Side-chain requirements of a nanobody directed at a DUF7417 protein

The target was a DUF7417 domain-containing protein from unclassified Caudoviricetes.

Target sequence: MEEYSFTPMTACAIVEQEVMADEFEETAAWQYLIDTGLAWRLQGWYGRTAKRLIDEGYCTYTDRAHEV

Starting nanobody (numbered sequentially, not by an antibody scheme): QVQLVESGGGLVQAGGSLRLSCAASGSISRVYNMGWYRQAPGKQRDFLAVITLGGIPRYADSVKGRFTISRDNAKNTAYLQMNSLKVEDTAVYYCAALISLSGTRYYWGQGTQVTVSS

This is the structural model for those sequences.
């Protein structure tokens, strides 16, 4: 069983297309940013994109503030 | 303490079908993406398909129309239905999942061999 953890830097590199990523990896990076709350604390386009992905079913909203 | 358990691999004749399963178990808060990759000897691991928790599937161009990914959220299980199999589909098939515990991490299964004979 192998596992991999994102960091803010690695997730941002994927969503900014600074590295090659497949459809799984792109969606996973966005989900990480949503789960950590970073999608809403970074530049505004992050939040707009995250909202669209949630609305379209590619990602799922997580209320990080209540889990901390 | 998360495990991905793959099953359904084996030997099949060209033109045949095979269904792979991947069950996620352990102390899991949520399973987001579930997906499939494959790797043939001497080649890089190839993305095949992903399905999100919301049920949205995406496919690599190489398998569109032949492979179908689905999931059963009650069982935290993903399925890959493979039709019209070709010799070049011979590979070890890996399940992958994005899983939330105390953090959100990417997990891999051990792989299951699929061998397509002509």

All structures and binding outcomes reported here were computed, not measured.

1. Gly35→Arg/Gly54→Tyr replaced two binder glycines, in CDR1 and CDR2, that grazed target Phe24 and Gly57, respectively. Per the model, the pair probably impaired recognition severely relative to the parent sequence, the best design to that point. No reliable pose emerged, suggesting that at least one site lacked room for a large side chain.

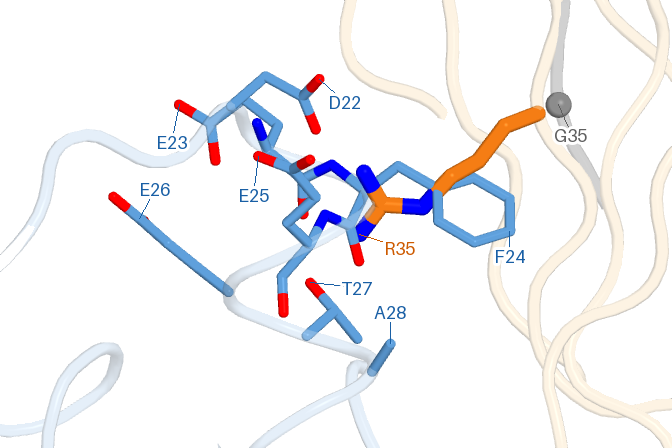
Gly35→Arg is overlaid on the parent pose beside target residues Asp22 to Ala28 (old side chain gray, new orange, target blue). These views use one predicted model apiece and draw its polar contacts as dashes; the description keeps to bonds found in a majority of the models.

2. Tyr32→Leu/Tyr106→Leu removed two binder rings. Tyr32 (CDR1) had contacted target Gln31, Asp35 and Thr60 and hydrogen-bonded to Asp35 and Thr62; Tyr106 (CDR3) had rested against target Tyr4, Phe24 and Glu25. With both mutations, predicted association seemed to deteriorate. The leucines packed against only target Gln31 and Phe24, respectively, although the backbone bond to target Tyr4 survived. Reduced coverage probably contributed.

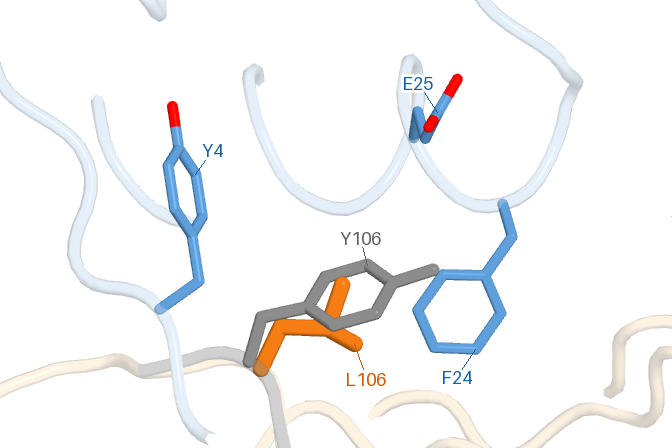
Tyr106→Leu is shown with target Tyr4, Phe24 and Glu25.

3. Gly103→Tyr altered a CDR3 position without stable target contacts. The variant was predicted to engage the target about as strongly as the parent sequence did, and was not kept. The ring found no steady partner either.

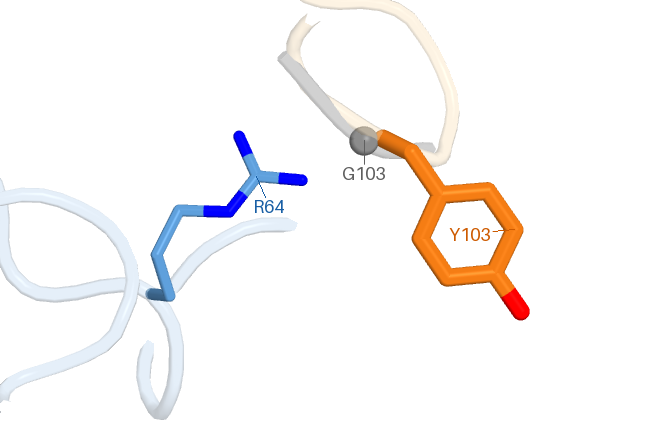
Gly103→Tyr is shown with target Arg64.

4. Tyr32→Trp/Gly35→Phe/Ala97→Val enlarged the binder tyrosine bonded to target Asp35 and two small residues bordering target Phe24. The mutations greatly compromised predicted affinity. The binder could not be placed reliably; crowding at its position 35, also mutated in trial 1, was a plausible cause.

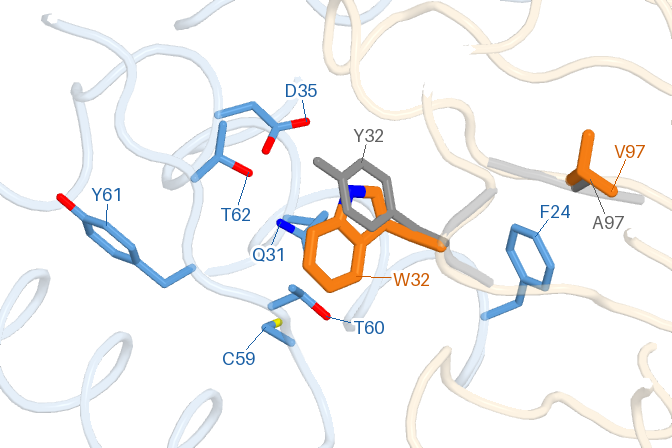
Tyr32→Trp/Ala97→Val is overlaid on the parent pose near target Phe24, Gln31, Asp35 and Thr60.

5. Arg58→Gln changed a CDR2 residue that lay against target Glu23 and Tyr58 and formed a salt bridge with the former. Once it was introduced, the modelled interaction strengthened, and the variant became the parent sequence. Glutamine retained both packing partners without the salt bridge, so the contacts did not explain the gain.

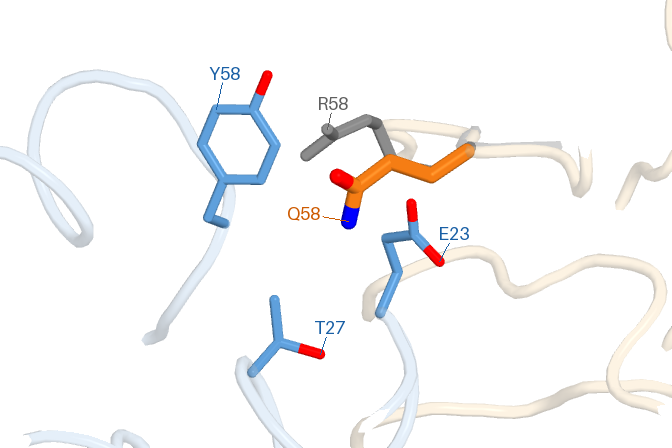
Arg58→Gln is shown with target Glu23, Thr27 and Tyr58.

6. Tyr32→Gln/Asn33→Ile/Tyr106→Leu replaced the binder rings facing target Asp35 and Tyr4, plus a CDR1 asparagine hydrogen-bonded to target Thr27 and the Phe24 backbone. Per the model, the combination probably impaired recognition. Gln32 bonded to target Asp35 and Thr60, and Ile33 met target Phe24, Thr27 and Ala28, but both former tyrosine sites lost packing, which may have outweighed the additions.

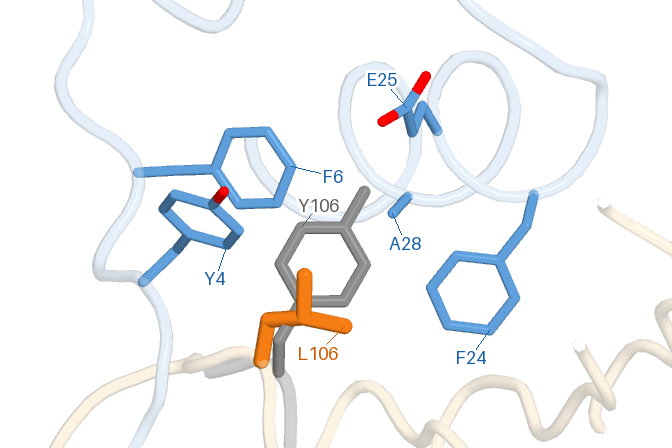
Tyr106→Leu is shown with target Tyr4, Phe6, Phe24, Glu25 and Ala28.

7. Tyr32→Trp alone exchanged the binder ring lying across target Gln31, Asp35, Thr60 and Thr62. With this mutation, computed association seemed to deteriorate. Tryptophan preserved most of the packing but not the hydrogen bond to target Asp35, suggesting that the tyrosine hydroxyl mattered.

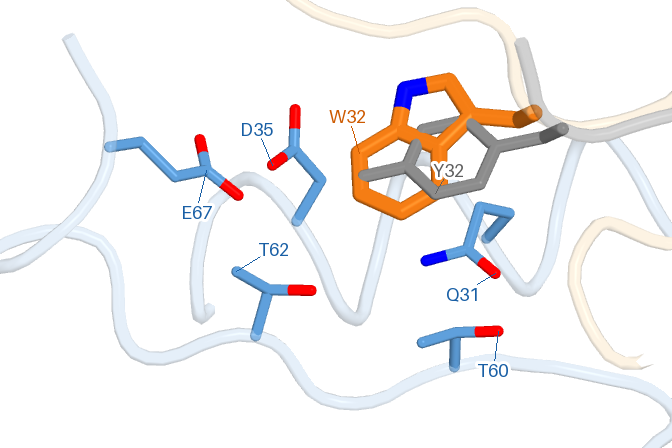
Tyr32→Trp is shown with target Gln31, Asp35, Thr60 and Thr62.

8. Asn33→Leu/Leu101→Asp changed the asparagine bonded to target Phe24 and Thr27 and a CDR3 leucine with no lasting contact. In the model, the variant engaged the target more strongly than the parent sequence did, and replaced it. Leu33 settled against target Phe24, Thr27 and Ala28, whereas Asp101 only brushed target Arg64. This largely nonpolar helical patch may have suited leucine better than an amide, although neither mutation was tested alone.

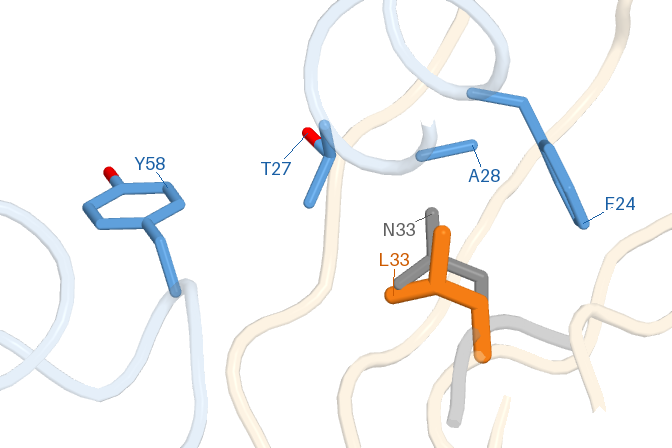
Asn33→Leu is shown with target Phe24, Thr27, Ala28 and Tyr58.

9. Val50→Tyr/Leu98→Val/Tyr107→Leu spanned CDR2 and CDR3. Val50 had touched target Glu23 and Phe24; Leu98, target Phe24, Ala28 and Gln31; and Tyr107, target Met1 and Glu3. The mutations compromised predicted affinity. Tyr50 added a hydrogen bond to target Thr27, but the two shortened side chains lost target Gln31 and Met1, possibly at greater cost.

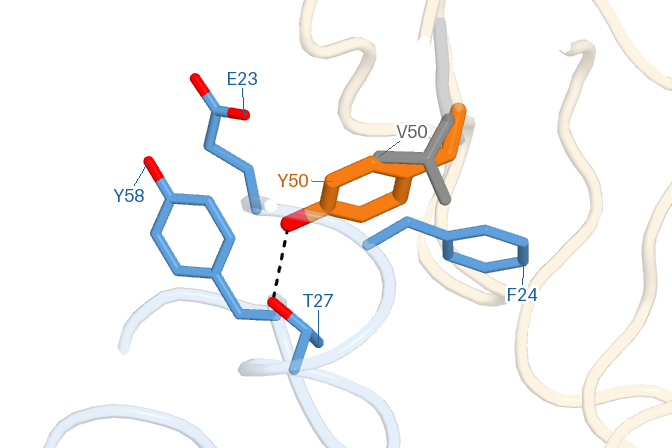
Val50→Tyr is shown with target Glu23, Phe24, Thr27 and Tyr58.

10. Tyr32→Arg put a cation in place of the binder ring contacting target Gln31, Asp35 and Thr60. Once it was introduced, the modelled interaction weakened. Arginine formed salt bridges with target Asp35 and Asp63 and a hydrogen bond to Thr60, yet packed against Gln31 alone. Charge pairing by a flexible chain apparently could not replace the ring's broad contact.

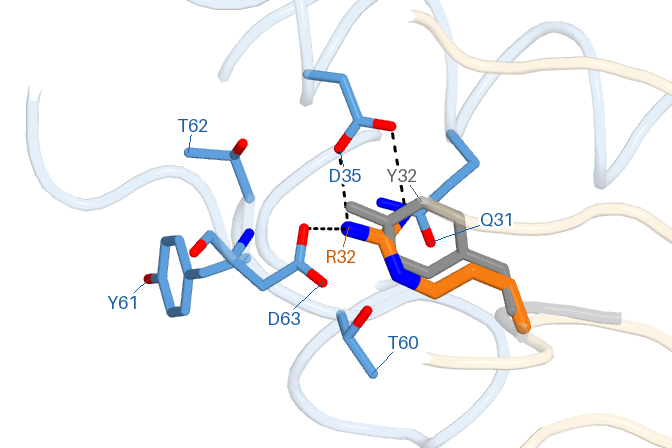
Tyr32→Arg is shown with target Gln31, Asp35, Thr60 and Asp63.

11. Ile56→Val/Tyr106→Phe trimmed a CDR2 residue touching target Gly57 and Tyr58 and the CDR3 ring against target Tyr4 and Phe24. Per the model, the pair probably left recognition intact, and the parent sequence stood. Both positions kept their contacts, suggesting that the deleted methyl and hydroxyl groups were dispensable.

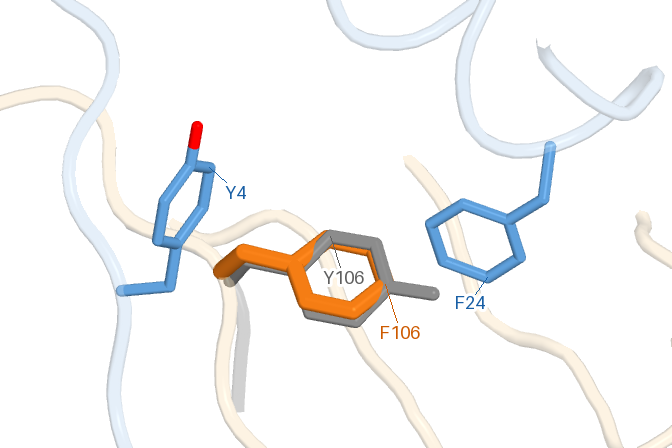
Tyr106→Phe is shown with target Tyr4 and Phe24.

12. Tyr32→Met/Ile56→Val/Asp101→Tyr altered the binder tyrosine bonded to target Asp35, the isoleucine beside target Gly57 and Tyr58, and the aspartate near target Arg64. With these mutations, predicted association seemed to deteriorate. Met32 lost target Asp35 entirely while the other two positions kept their contacts, making methionine the likeliest cause.

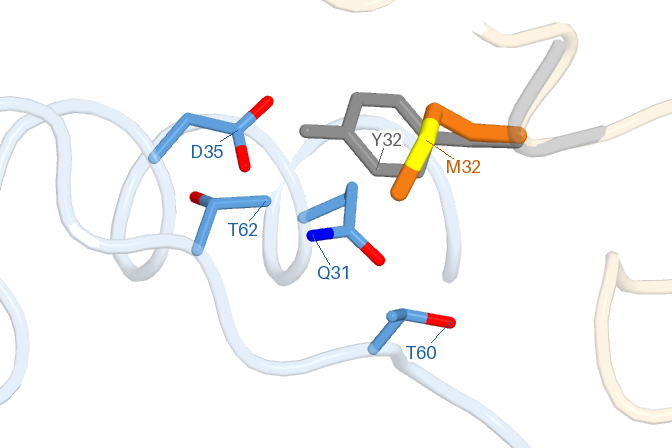
Tyr32→Met is shown with target Gln31, Asp35, Thr60 and Thr62.

13. Leu98→Lys introduced charge where CDR3 met target Phe24, Ala28 and Gln31. The mutation compromised computed affinity. Lysine retained only target Ala28, and binder Thr104 lost its hydrogen bond to target Asp35. An amine, being costly to desolvate, probably suited this surface poorly.

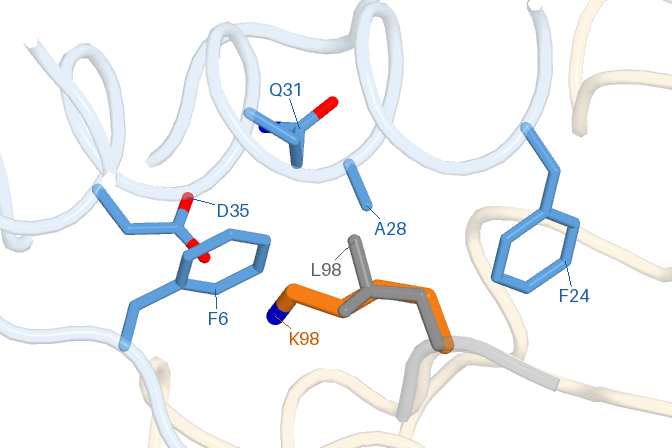
Leu98→Lys is shown with target Phe6, Phe24, Ala28, Gln31 and Asp35.

14. Thr52→Ser/Gly103→Tyr/Thr104→Asp involved two loops. Thr52 (CDR2) had bonded to the target Gly57 backbone and touched Tyr58; in CDR3, Gly103 had skimmed target Arg64, and Thr104 had touched target Tyr32 and bonded to Asp35. Once all three were introduced, the predicted interaction strengthened, giving a new parent sequence. Ser52 preserved the earlier contacts, Tyr103 spread over target Tyr32, Asp35, Thr36 and Arg64, and Asp104 exchanged the bond to target Asp35 for a backbone bond with Phe6. Since Gly103→Tyr alone had been neutral in trial 3, the ring's engagement may have depended on neighbouring loop changes.

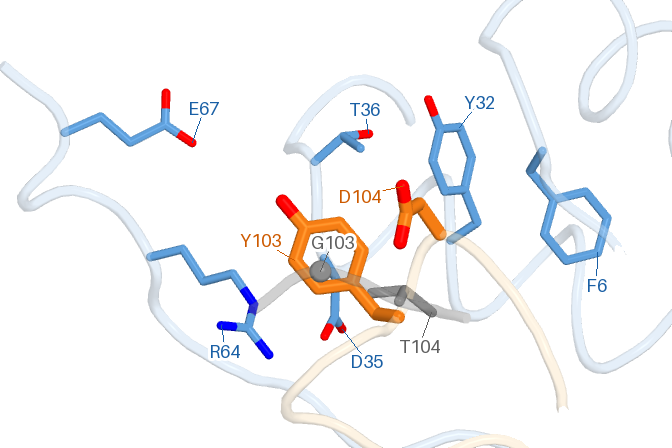
Gly103→Tyr/Thr104→Asp is shown with target Phe6, Tyr32, Asp35, Thr36 and Arg64.

15. Gly35→Trp enlarged only the binder glycine bordering target Phe24. The variant was predicted to engage the target far less strongly than the parent sequence did. No dependable pose was found, as with arginine and phenylalanine here, suggesting that target Phe24 needed the space glycine left.

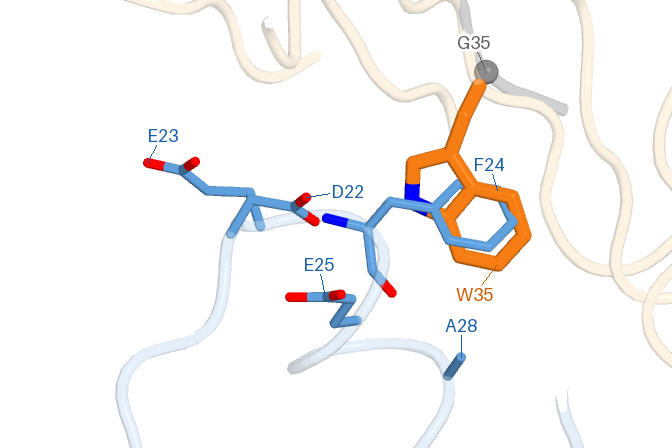
Gly35→Trp is overlaid on the parent pose near target Asp22, Glu23, Phe24, Glu25 and Ala28.

16. Leu53→Ser/Tyr103→Asp/Asp104→Lys changed a CDR2 leucine grazing target Thr60 and the CDR3 pair contacting target Phe6, Tyr32, Asp35, Thr36 and Arg64. The mutations compromised modelled affinity. Ser53 gained a hydrogen bond to target Thr60, but Asp103 and Lys104 scarcely reached the target, and binder Tyr106 lost its backbone bond to target Tyr4. Loosening of CDR3 probably dominated.

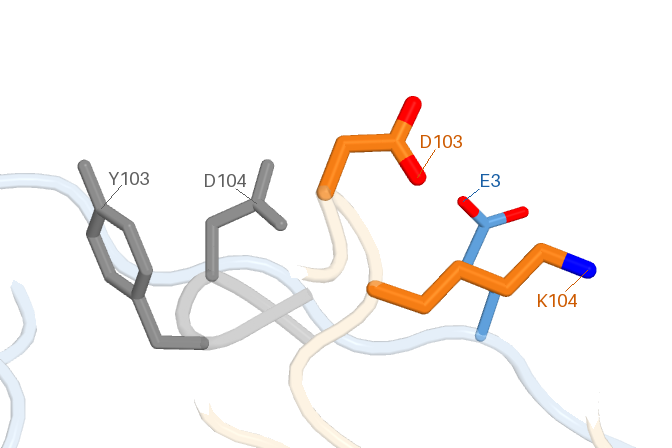
Tyr103→Asp/Asp104→Lys is shown near target Glu3, with the parent binder overlaid on the new pose.

17. Met34→Val/Tyr107→Asp altered a CDR1 residue marginally touching target Phe24 and a CDR3 ring against target Met1. Once both were introduced, the computed interaction persisted essentially unaltered, and neither was kept. Val34 remained marginal, while Asp107 lost target Met1 and sat near the similarly charged Glu3, perhaps tolerated because this edge was accessible to water.

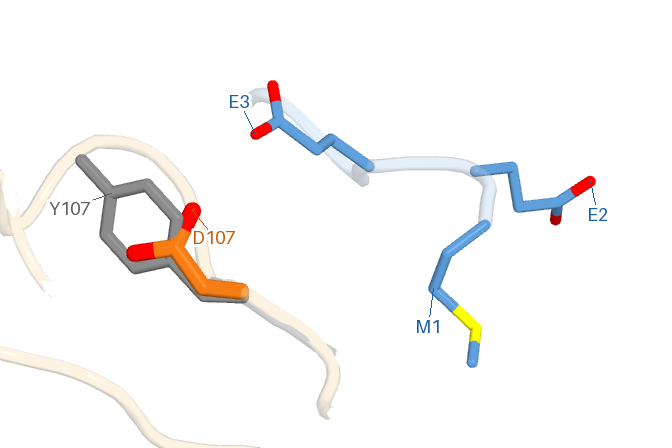
Tyr107→Asp is shown with target Met1, Glu2 and Glu3.

18. Ala96→Phe/Leu98→Tyr enlarged two CDR3 residues, the first against target Phe24 and the second against target Ala28 and Gln31. Per the model, the pair probably impaired recognition severely. No trustworthy pose remained, possibly because one or both rings obstructed the target helix.

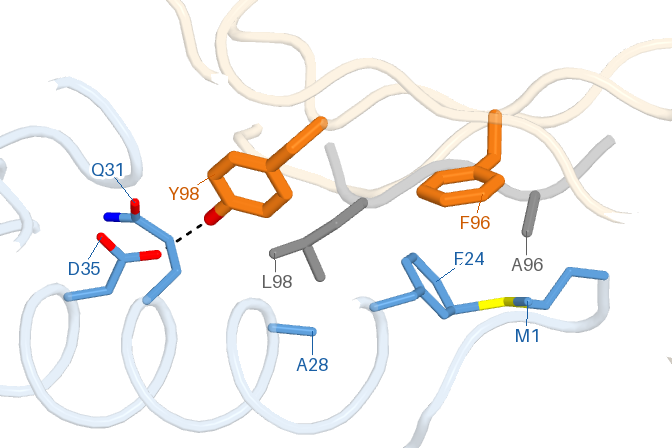
Ala96→Phe/Leu98→Tyr is shown with target Phe24, Ala28, Gln31 and Asp35.

The best design came from trial 14 and carried Asn33→Leu/Thr52→Ser/Arg58→Gln/Leu101→Asp/Gly103→Tyr/Thr104→Asp. It was predicted to bind far better than the starting nanobody, through a confidently modelled interface.

Final sequence: QVQLVESGGGLVQAGGSLRLSCAASGSISRVYLMGWYRQAPGKQRDFLAVISLGGIPQYADSVKGRFTISRDNAKNTAYLQMNSLKVEDTAVYYCAALISDSYDRYYWGQGTQVTVSS

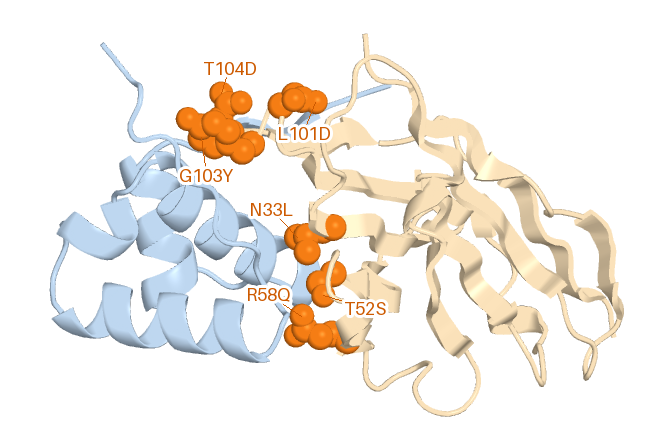
The final complex is shown with the target pale blue, the binder pale orange and the mutated side chains as orange spheres.

The predictions favored a close, mostly nonpolar fit around target Phe24 and its helix, supplied by binder Leu33, Val50, Ala96 and Leu98 together with framework Tyr37 and Phe47, while Gly35 left room. Binder position 32 was best served by tyrosine, which combined ring packing with a hydrogen bond to target Asp35, and position 58 by glutamine rather than arginine. In CDR3, they favored Tyr103 together with Asp104, an aromatic ring at 106, and backbone pairing with the target strand at Tyr4 and Phe6. They argued against bulk at binder position 35, paired aromatics at 96 and 98, lysine at 98, and trading the ring at 32 for salt bridges.